Refining a nanobody against a STAS domain protein

The target was a STAS domain-containing protein from Amycolatopsis magusensis. All structures and binding outcomes described here were computed by a prediction model, and none was measured in a laboratory.

Target sequence: MDATPPLLTVASRLLGDTVRLISVCGEVDVTTGPQLDSALAQAWTPPSPCALLVDLGNTTFFGSSGLRCLLTADHEARTHGATFGVCNPSRPALRALKAAALDGVFPLYTTTSAALAHHTP

Starting nanobody: EVQLVESGGGLVQAGGSLRLSCVASGIMTGFDLAAWYRQPPGNERDWVATIDIYWWQEADSVKGRFTVSRDNAKNTLYLQMNSLEPEDTATYYCWDFAWLIWGQGTLVTVSS

Folding the sequences together gives this model.
């Protein structure tokens, strides 16, 4: 059996019951966007975090489907009374975020450690 | 071929209201995920509000005062601006996330 590597992998960690860190690896496009949406929607599984952070450091492609995923996640965080941020963006992700001016919509951190420092109570 | 054209800007006194329009033309048919941004004189472009198929969200600075809506039968995105303040003075731009394009902008000047 030949296994084709997944185009996208998404890992979720709950740090100290307060911060949900979603780590995204691979390509975010129209085909993989639903996988990222599902992972972000599950971020609110109890215990609910007070912050949702998305680490884009290992993304190799980030298109308009990814932008929609992040905007939806930011909106959902606001409905939960939680904060939202994006950290450690790869060059493709950073270009997409800046081209759409999304760095003014939600916080964008150069490193994951900076994001954690800001969002951890 | 795809073009966004903003209109409805102008001079208004503080406390007043304006409604901005953004009309899509060419092969673009409607707005699914779109936004309004503004650029105050001498400053960077700031996010104002976003609308998706299922939700919309405004920036904190305009919360309760601005509403984004659309009429896809007319290929038009709207920004209703109420309780305007001088700090709202800016060129307002619409943005479409599917086509990744900006409009040319429409100037809003709010006098005290």
């Amino acid at each position: 059996m030949d296994a084709t590597p997944p185009l996208l992998t998404v890992a979720s960690r709950l740090l100290g019951d307060t911060v949900r860190l979603i780590s995204v690896c691979g390509e975010v496009d129209v085909t993989t966007g639903p996988q990222l949406d599902s992972a972000l929607a599950q971020a609110w599984t109890p215990p609910s975090p007070c912050a949702l952070l998305v680490d884009l450091g290992n993304t190799t492609f980030f298109g308009s489907s990814g932008l929609r995923c992040l905007l939806t996640a930011d909106h959902e965080a606001r409905t939960h009374g939680a904060t939202f941020g994006v950290c450690n963006p790869s060059r493709p992700a950073l270009r997409a975020l800046k081209a759409a001016a999304l760095d003014g919509v939600f916080p964008l951190y150069t490193t994951t450690s900076a994001a954690l420092a800001h969002h951890t109570p | 071929e795809v073009q966004l054209v903003e209109s409805g800007g102008g001079l208004v006194q503080a406390g007043g209201s304006l409604r901005l329009s953004c009309v899509a033309s060419g092969i673009m048919t409607g707005f699914d995920l779109a936004a309004w941004y503004r650029q105050p004189p001498g400053n960077e472009r700031d996010w104002v509000a976003t609308i998706d198929i299922y939700w919309w969200q405004e920036a904190d600075s305009v919360k309760g005062r601005f509403t984004v809506s659309r009429d896809n039968a007319k290929n038009t995105l709207y920004l209703q601006m109420n309780s305007l303040e001088p700090e709202d003075t800016a060129t307002y731009y619409c943005w479409d996330f599917a086509w990744l394009i900006w409009g040319q902008g429409t100037l809003v000047t709010v006098s005290s």

Residues are numbered sequentially along each chain, without an antibody scheme. The starting binder sat against a largely helical surface. Its CDR1 and CDR2 loops met the target's Arg68, Leu71, Thr72, His75 and Arg78, while Trp95 and Phe97 of CDR3 lay around target Ala100. From the binder's framework, Tyr37, Trp47 and Trp102 covered target Ala101 and Val105, and Asp60 paired with target Arg78. Each step changed the binder and was compared with the baseline, the best design up to that point.

1. The first step combined Leu33→Ile in CDR1 with Asp52→Met and Ile53→Asp in CDR2. Leu33 had rested on target Arg68 and Leu71, Asp52 had formed a salt bridge with that arginine, and Ile53 had no steady partner. The variant was predicted to bind better and became the baseline. Ile33 kept the leucine's contacts, Met52 lay across target Arg68, Leu71 and Thr72, and binder Asp53 and Asp32 now paired with the arginine. A hydrogen bond to the backbone of target Ala100 passed from binder Tyr37 to Trp95. Together, the changes probably added nonpolar contact while preserving charge pairing.

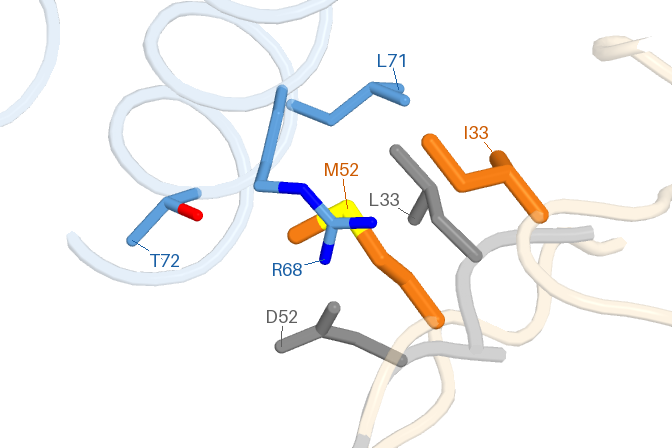
Asp52→Met and Leu33→Ile are shown with old side chains in gray, new ones in orange, and target Arg68, Leu71 and Thr72 in blue. Dashes in these pictures mark polar contacts in a single prediction; some don't hold up in repeat predictions, and the text doesn't count them.

2. Trp55→Met replaced a CDR2 ring that had leaned on target Thr72 and His75. By the model, this design was far less likely to bind, and it was set aside. No reliable pose emerged, but a thin, flexible methionine may have been unable to cover the helix as the broad indole ring did.

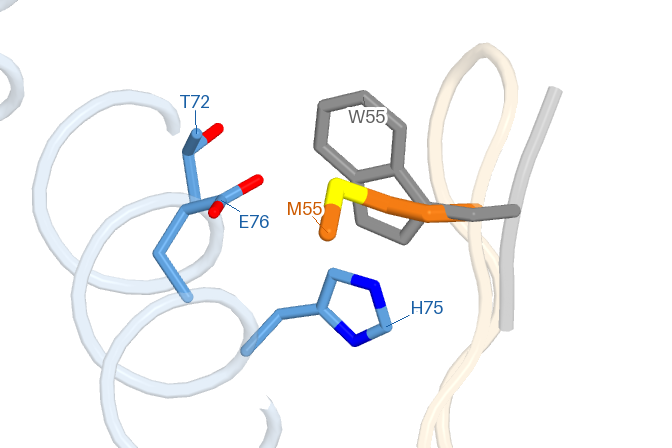
Trp55→Met is overlaid on the baseline pose beside target Thr72, His75 and Glu76.

3. Gln57→Asn shortened a CDR2 side chain that had hydrogen-bonded to target His75 and touched Arg78. The change was predicted to be helpful and was carried forward. Asn57 kept those contacts and also packed against the histidine. The backbone of binder Glu58 gained a hydrogen bond to target Arg78, which lost its salt bridge to binder Asp60. The shorter amide may have let this stretch settle closer to the helix.

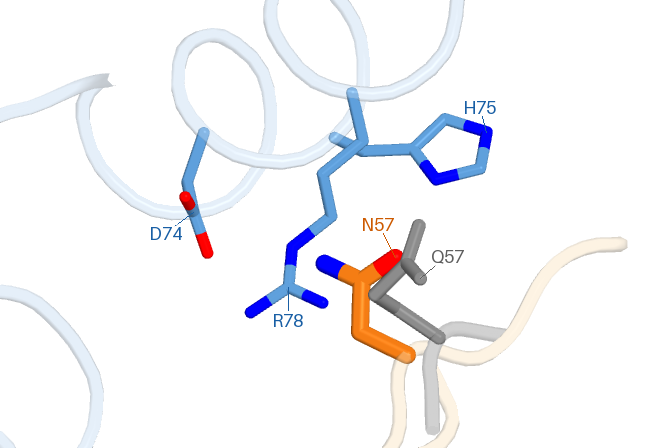
Gln57→Asn appears with target Asp74, His75 and Arg78.

4. Next came Trp56→Leu in CDR2, with Trp95→Val and Phe97→Ser in CDR3. Trp56 had only grazed target His75. Trp95 had hydrogen-bonded to target Ala100 and covered it and Ala101, while Phe97 had met target Ser64, Leu67 and Ala100. The result was a much poorer predicted binder and was dropped. The model could not place it confidently, plausibly because small side chains left the target's alanine patch uncovered.

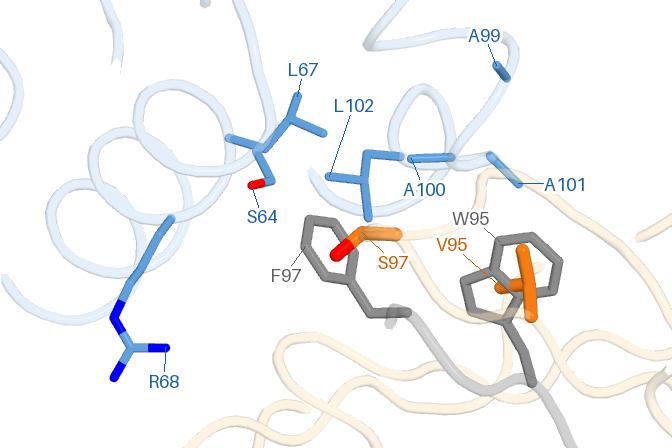
Phe97→Ser and Trp95→Val are drawn near target Ser64, Leu67, Ala100 and Ala101.

5. Asn57→Tyr, Glu58→Thr and Leu100→Asp were made together. Asn57 had engaged target His75 and Arg78, the Glu58 backbone had bonded to that arginine, and Leu100 in CDR3 had brushed target Ala99 and Ala100. This variant was far inferior by the score, so the baseline stood. Its pose was uncertain. Tyrosine may have crowded the space that suited asparagine, though the other changes could have contributed.

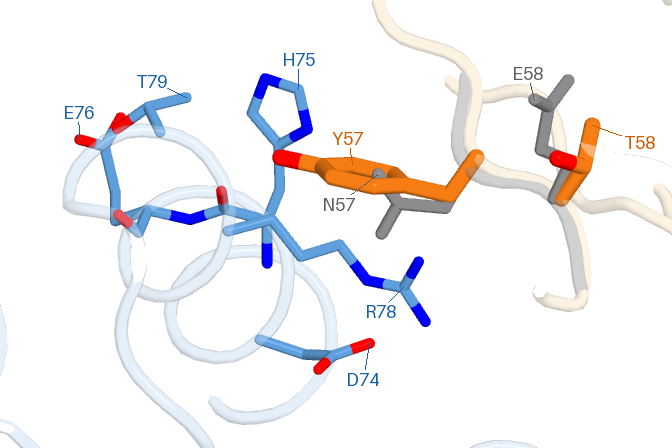
Asn57→Tyr and Glu58→Thr are overlaid on the baseline pose near target Asp74, His75 and Arg78.

6. This step joined Met52→Asp, Asn57→Ala and Phe97→Asp. Met52 had lain against target Arg68 and Leu71, Asn57 had bonded to target His75, and Phe97 had covered target Leu67 and Ala100. Predicted binding was much worse, and nothing was kept. No dependable pose was found. Placing carboxylates against nonpolar surface while removing a hydrogen-bonding amide was probably costly.

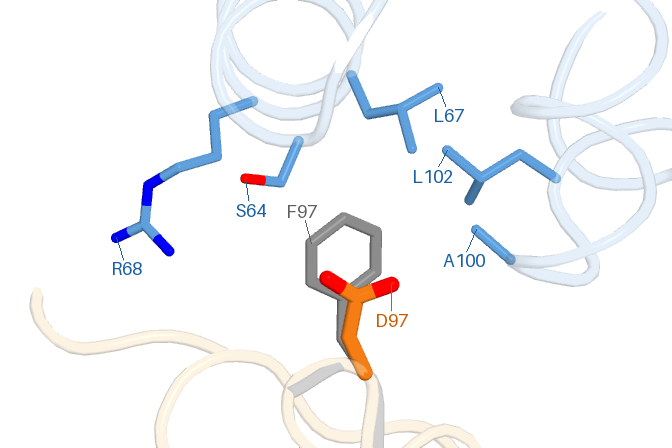
Phe97→Asp is overlaid on the baseline pose among target Leu67, Arg68, Ala100 and Leu102.

7. Asn57→Gln was combined with Phe97→Ile and Leu100→Ile. On the target, the asparagine had met His75 and Arg78, the phenylalanine had met Ser64, Leu67 and Ala100, and the leucine had skimmed Ala99 and Ala100. The set was predicted to be very harmful and was discarded. Ile100 packed against target Ala99, but Ile97 no longer reached target Ala100. Binder Met52 lost target Leu71, and binder Glu58 and Trp95 lost their hydrogen bonds, although Tyr37 regained its own. Undoing step 3 and losing the ring probably both mattered.

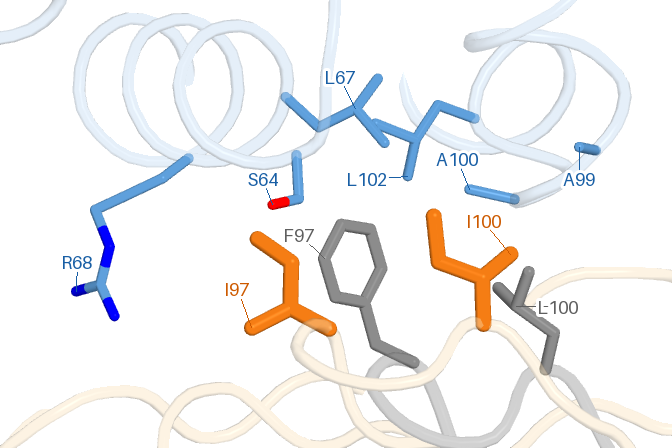
Phe97→Ile and Leu100→Ile are shown with target Ser64, Leu67, Ala99 and Ala100.

8. Asp32→Gly, Met52→Phe and Asn57→His altered CDR1 and CDR2. Asp32 had paired with target Arg68, Met52 had touched that arginine and Leu71, and Asn57 had bonded to target His75. The model rated binding far less likely, and the baseline remained. With no trustworthy pose, the cause was unclear, but a lost salt bridge and bulky rings in snug positions were both plausible.

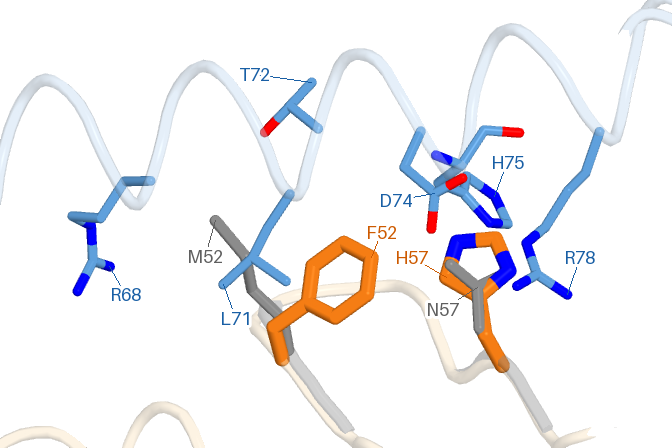
Asn57→His and Met52→Phe are overlaid on the baseline pose by target Arg68, Leu71, His75 and Arg78.

9. The next changes were Asp32→Glu, Asp53→Tyr and Trp95→Tyr. Asp32 had bridged to target Arg68, which Asp53 by now only just reached, and Trp95 had bonded to the backbone of target Ala100. The design was predicted to bind far worse and was not retained. Its placement was unresolved. Glutamate preserves the charge at 32 and tyrosine the aromatic character at 95, so exact reach and shape may have mattered, as may the added bulk at 53.

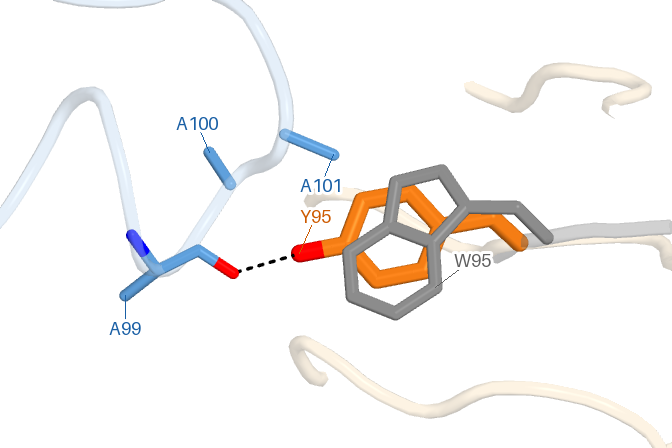
Trp95→Tyr is drawn beside target Ala99, Ala100 and Ala101.

10. Asp53→Ser, Asn57→Thr and Leu100→Ala were tried together. Asp53 had made glancing contact with target Arg68, as had Leu100 with target Ala99 and Ala100, whereas Asn57 had sat against target His75 and Arg78. By the score the variant was greatly inferior, and it was dropped. The model settled on no clear pose. Branched threonine may have fitted less well than asparagine, but this step did not isolate it.

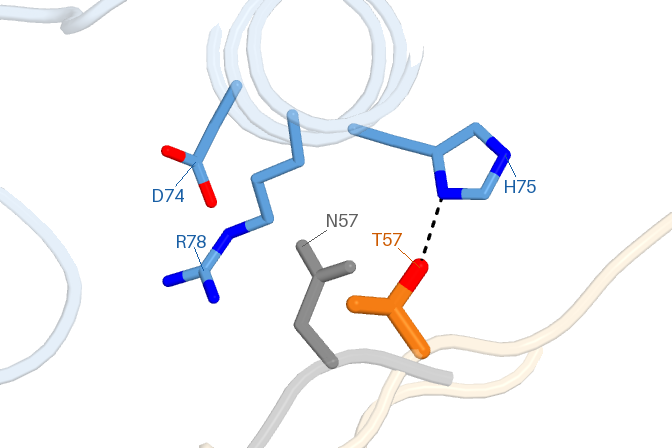
Asn57→Thr appears next to target Asp74, His75 and Arg78.

11. Leu100→Lys changed only the CDR3 residue that had brushed target Ala99 and Ala100. It was predicted to be harmless but brought no clear gain, so the baseline kept leucine. Lys100 rested on target Ala99, and binder Asn57 added a hydrogen bond to target Asp74. This position at the rim probably allowed lysine's carbon chain to touch the target while its charge stayed in water.

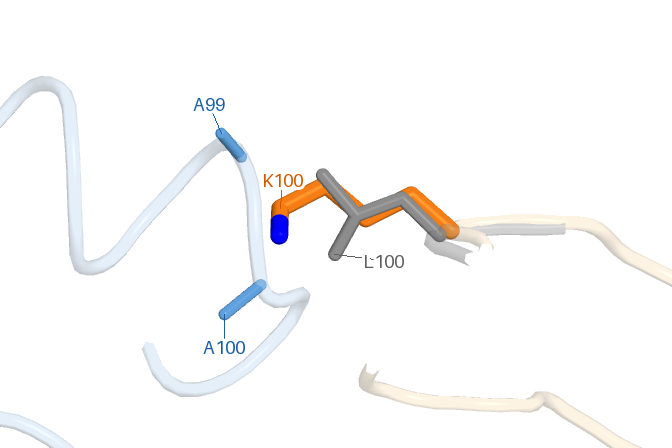
Leu100→Lys is shown beside target Ala99 and Ala100.

12. Trp55→Met was made again, now with Asn57 in place and the tryptophan spanning target Leu71, Thr72 and His75. The variant was a far poorer predicted binder, and tryptophan stayed. Met55 reached only the histidine. Binder Met52 picked up target Thr72, but this apparently could not replace the ring's broad coverage of the helix.

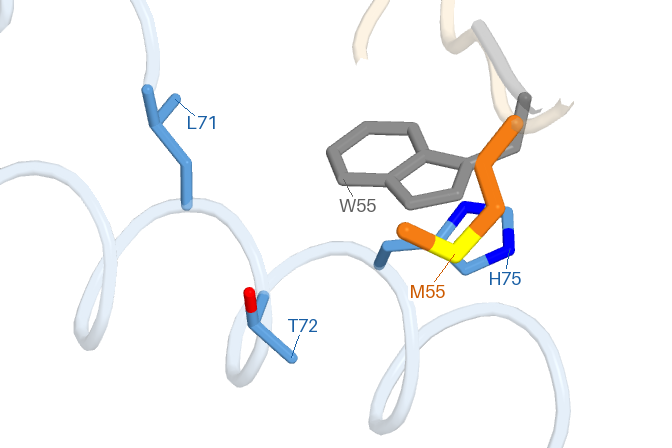
Trp55→Met is drawn against target Leu71, Thr72 and His75.

13. Met52→Ile, Trp55→Lys and Asn57→Ile all fell in CDR2, where the old residues had lined the target helix from Arg68 to Arg78. The combination was predicted to be highly harmful and was abandoned. It yielded no convincing pose. Loss of the tryptophan fitted the pattern of steps 2 and 12, and isoleucine's inability to make asparagine's side-chain hydrogen bond may have added to the cost.

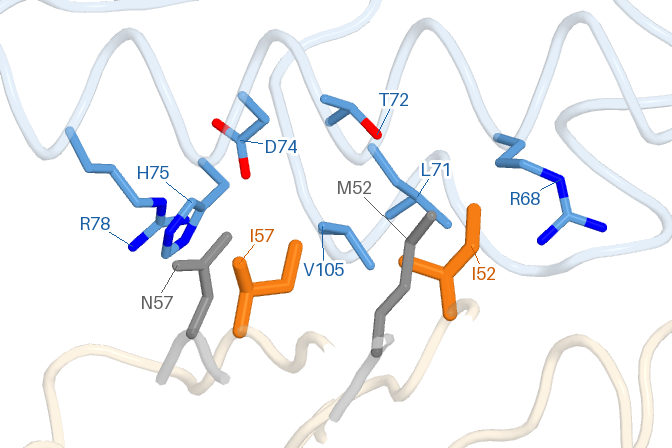
Asn57→Ile and Met52→Ile are shown along target Arg68, Leu71, His75 and Arg78.

14. Ala98→Asp, Trp99→Glu and Leu100→Lys placed charges in CDR3. Neither Ala98 nor Trp99 had held a steady contact, and Leu100 had only skimmed target Ala99 and Ala100. This design was superior by the score and became the baseline. Asp98 formed a salt bridge with target Arg68, Glu99 found no lasting partner, and Lys100 lightly touched target Ser64 and Ala99. Since the lysine alone had been neutral, the new bridge was the likeliest explanation, although a contribution from Glu99 could not be excluded.

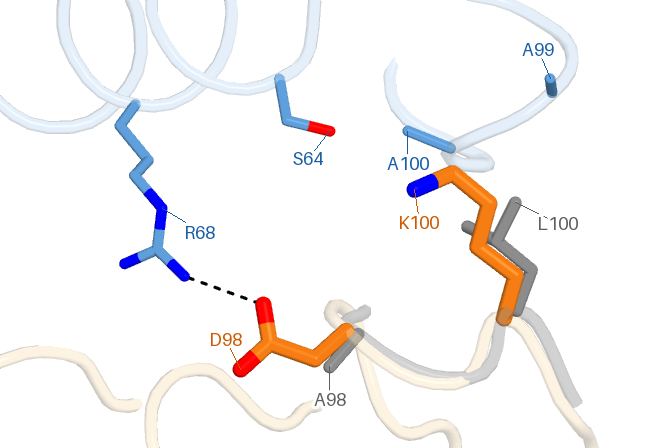
Leu100→Lys and Ala98→Asp appear with target Ser64, Arg68, Ala99 and Ala100.

15. Trp56→Ala, Asn57→Thr and Phe97→Leu followed. Trp56 had grazed target His75, Asn57 had by now bonded to target Asp74 and His75, and Phe97 had lain on target Leu67, Arg68 and Ala100. The variant was predicted to bind worse and was not kept. Thr57 held the bond to the histidine but not the aspartate, and Leu97 touched only the alanine. Binder Asp98 lost its salt bridge, while Asp53 and Asp60 regained theirs. Reduced contact at 57 and 97 probably outweighed the gains.

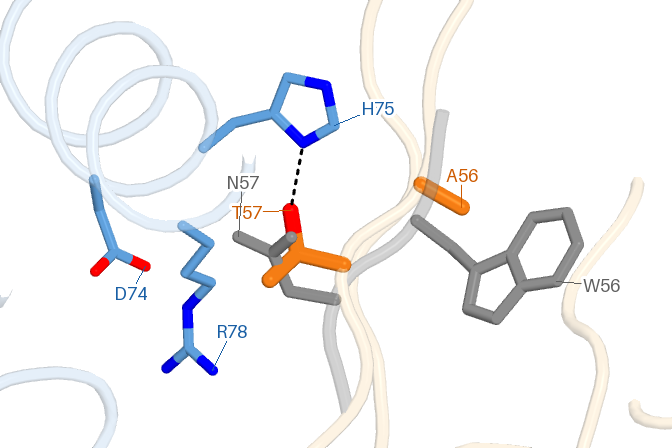
Asn57→Thr and Trp56→Ala are drawn near target Asp74, His75 and Arg78.

16. Glu58→Ala trimmed a CDR2 residue that had hydrogen-bonded to target Arg78 through its backbone. By the model, the design was less likely to bind, so glutamate remained. Ala58 made the same bond, and the contacts therefore did not explain the result. Longer-range attraction between the glutamate and the arginine was one possibility.

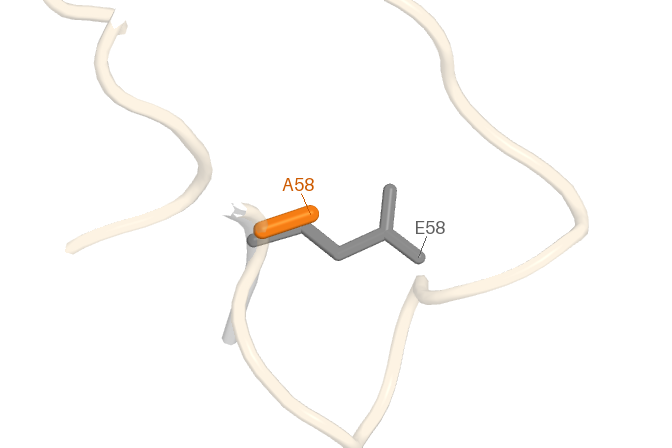
Glu58→Ala is shown with no target residue close enough to be drawn.

17. Trp55→Met was combined with Asn57→Thr and Lys100→Leu. Trp55 had covered target Leu71, Thr72 and His75, Asn57 had bonded to target Asp74 and His75, and Lys100 had brushed target Ser64 and Ala99. The outcome was a much poorer predicted binder, leaving the baseline unchanged. Met55 touched only the histidine, and Thr57 lacked the bond to the aspartate. New packing, including binder Leu100 on target Ala100, apparently did not compensate. Earlier steps suggested that losing the tryptophan could account for much of the decline.

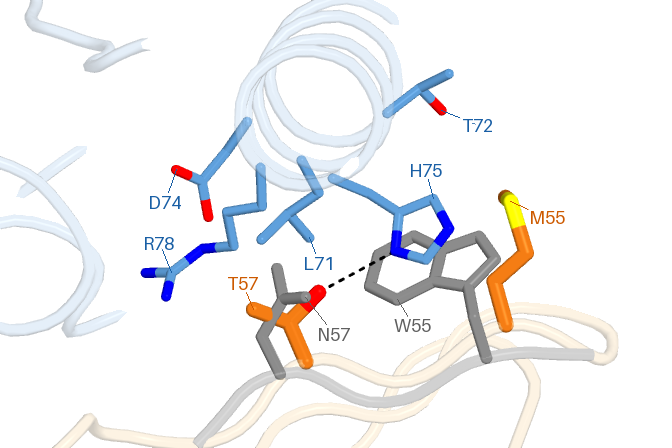
Asn57→Thr and Trp55→Met are shown with target Leu71, Thr72, Asp74, His75 and Arg78.

The best design overall came from step 14. It carried Leu33→Ile, Asp52→Met, Ile53→Asp, Gln57→Asn, Ala98→Asp, Trp99→Glu and Leu100→Lys. It was predicted to bind far better than the starting nanobody, and its interface was modelled with confidence.

Final nanobody: EVQLVESGGGLVQAGGSLRLSCVASGIMTGFDIAAWYRQPPGNERDWVATIMDYWWNEADSVKGRFTVSRDNAKNTLYLQMNSLEPEDTATYYCWDFDEKIWGQGTLVTVSS

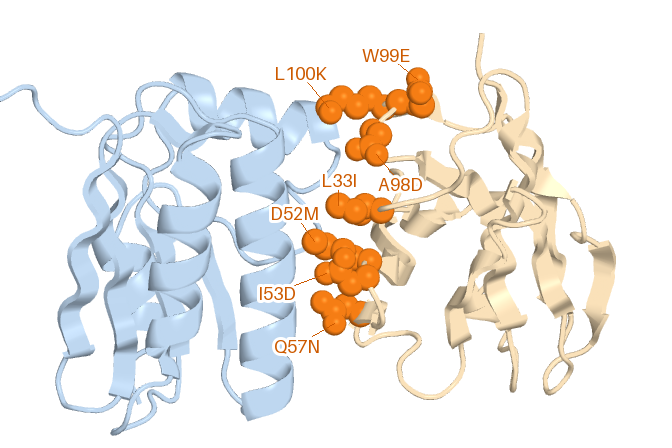
The whole final complex is shown with the target in pale blue, the binder in pale orange, and side chains that differ from the start as orange spheres.

Around target Arg68 and Leu71, the predictions favored a mix of charge and nonpolar contact: binder Asp32 and Asp98 paired with the arginine, while Ile33 and Met52 packed against both residues. Further along the helix, they favored a broad tryptophan at binder position 55 over target Leu71, Thr72 and His75, and a short amide at 57 to hydrogen-bond with target Asp74 and His75. Glutamate was preferred to alanine at binder position 58. On the neighboring nonpolar surface, including target Leu67, Ala100, Ala101 and Val105, the favored design used the rings of Trp95 and Phe97, supported by the unvaried framework residues Tyr37, Trp47 and Trp102.

The clearest changes to avoid, each predicted to be harmful in isolation, were methionine at binder position 55 and alanine at 58, and glutamine was inferior to asparagine at 57. Every design that replaced binder Asp32, Met52, Trp95 or Phe97 also had poorer predicted binding, though always with other changes present. Binder position 100, at the rim, accepted either leucine or lysine.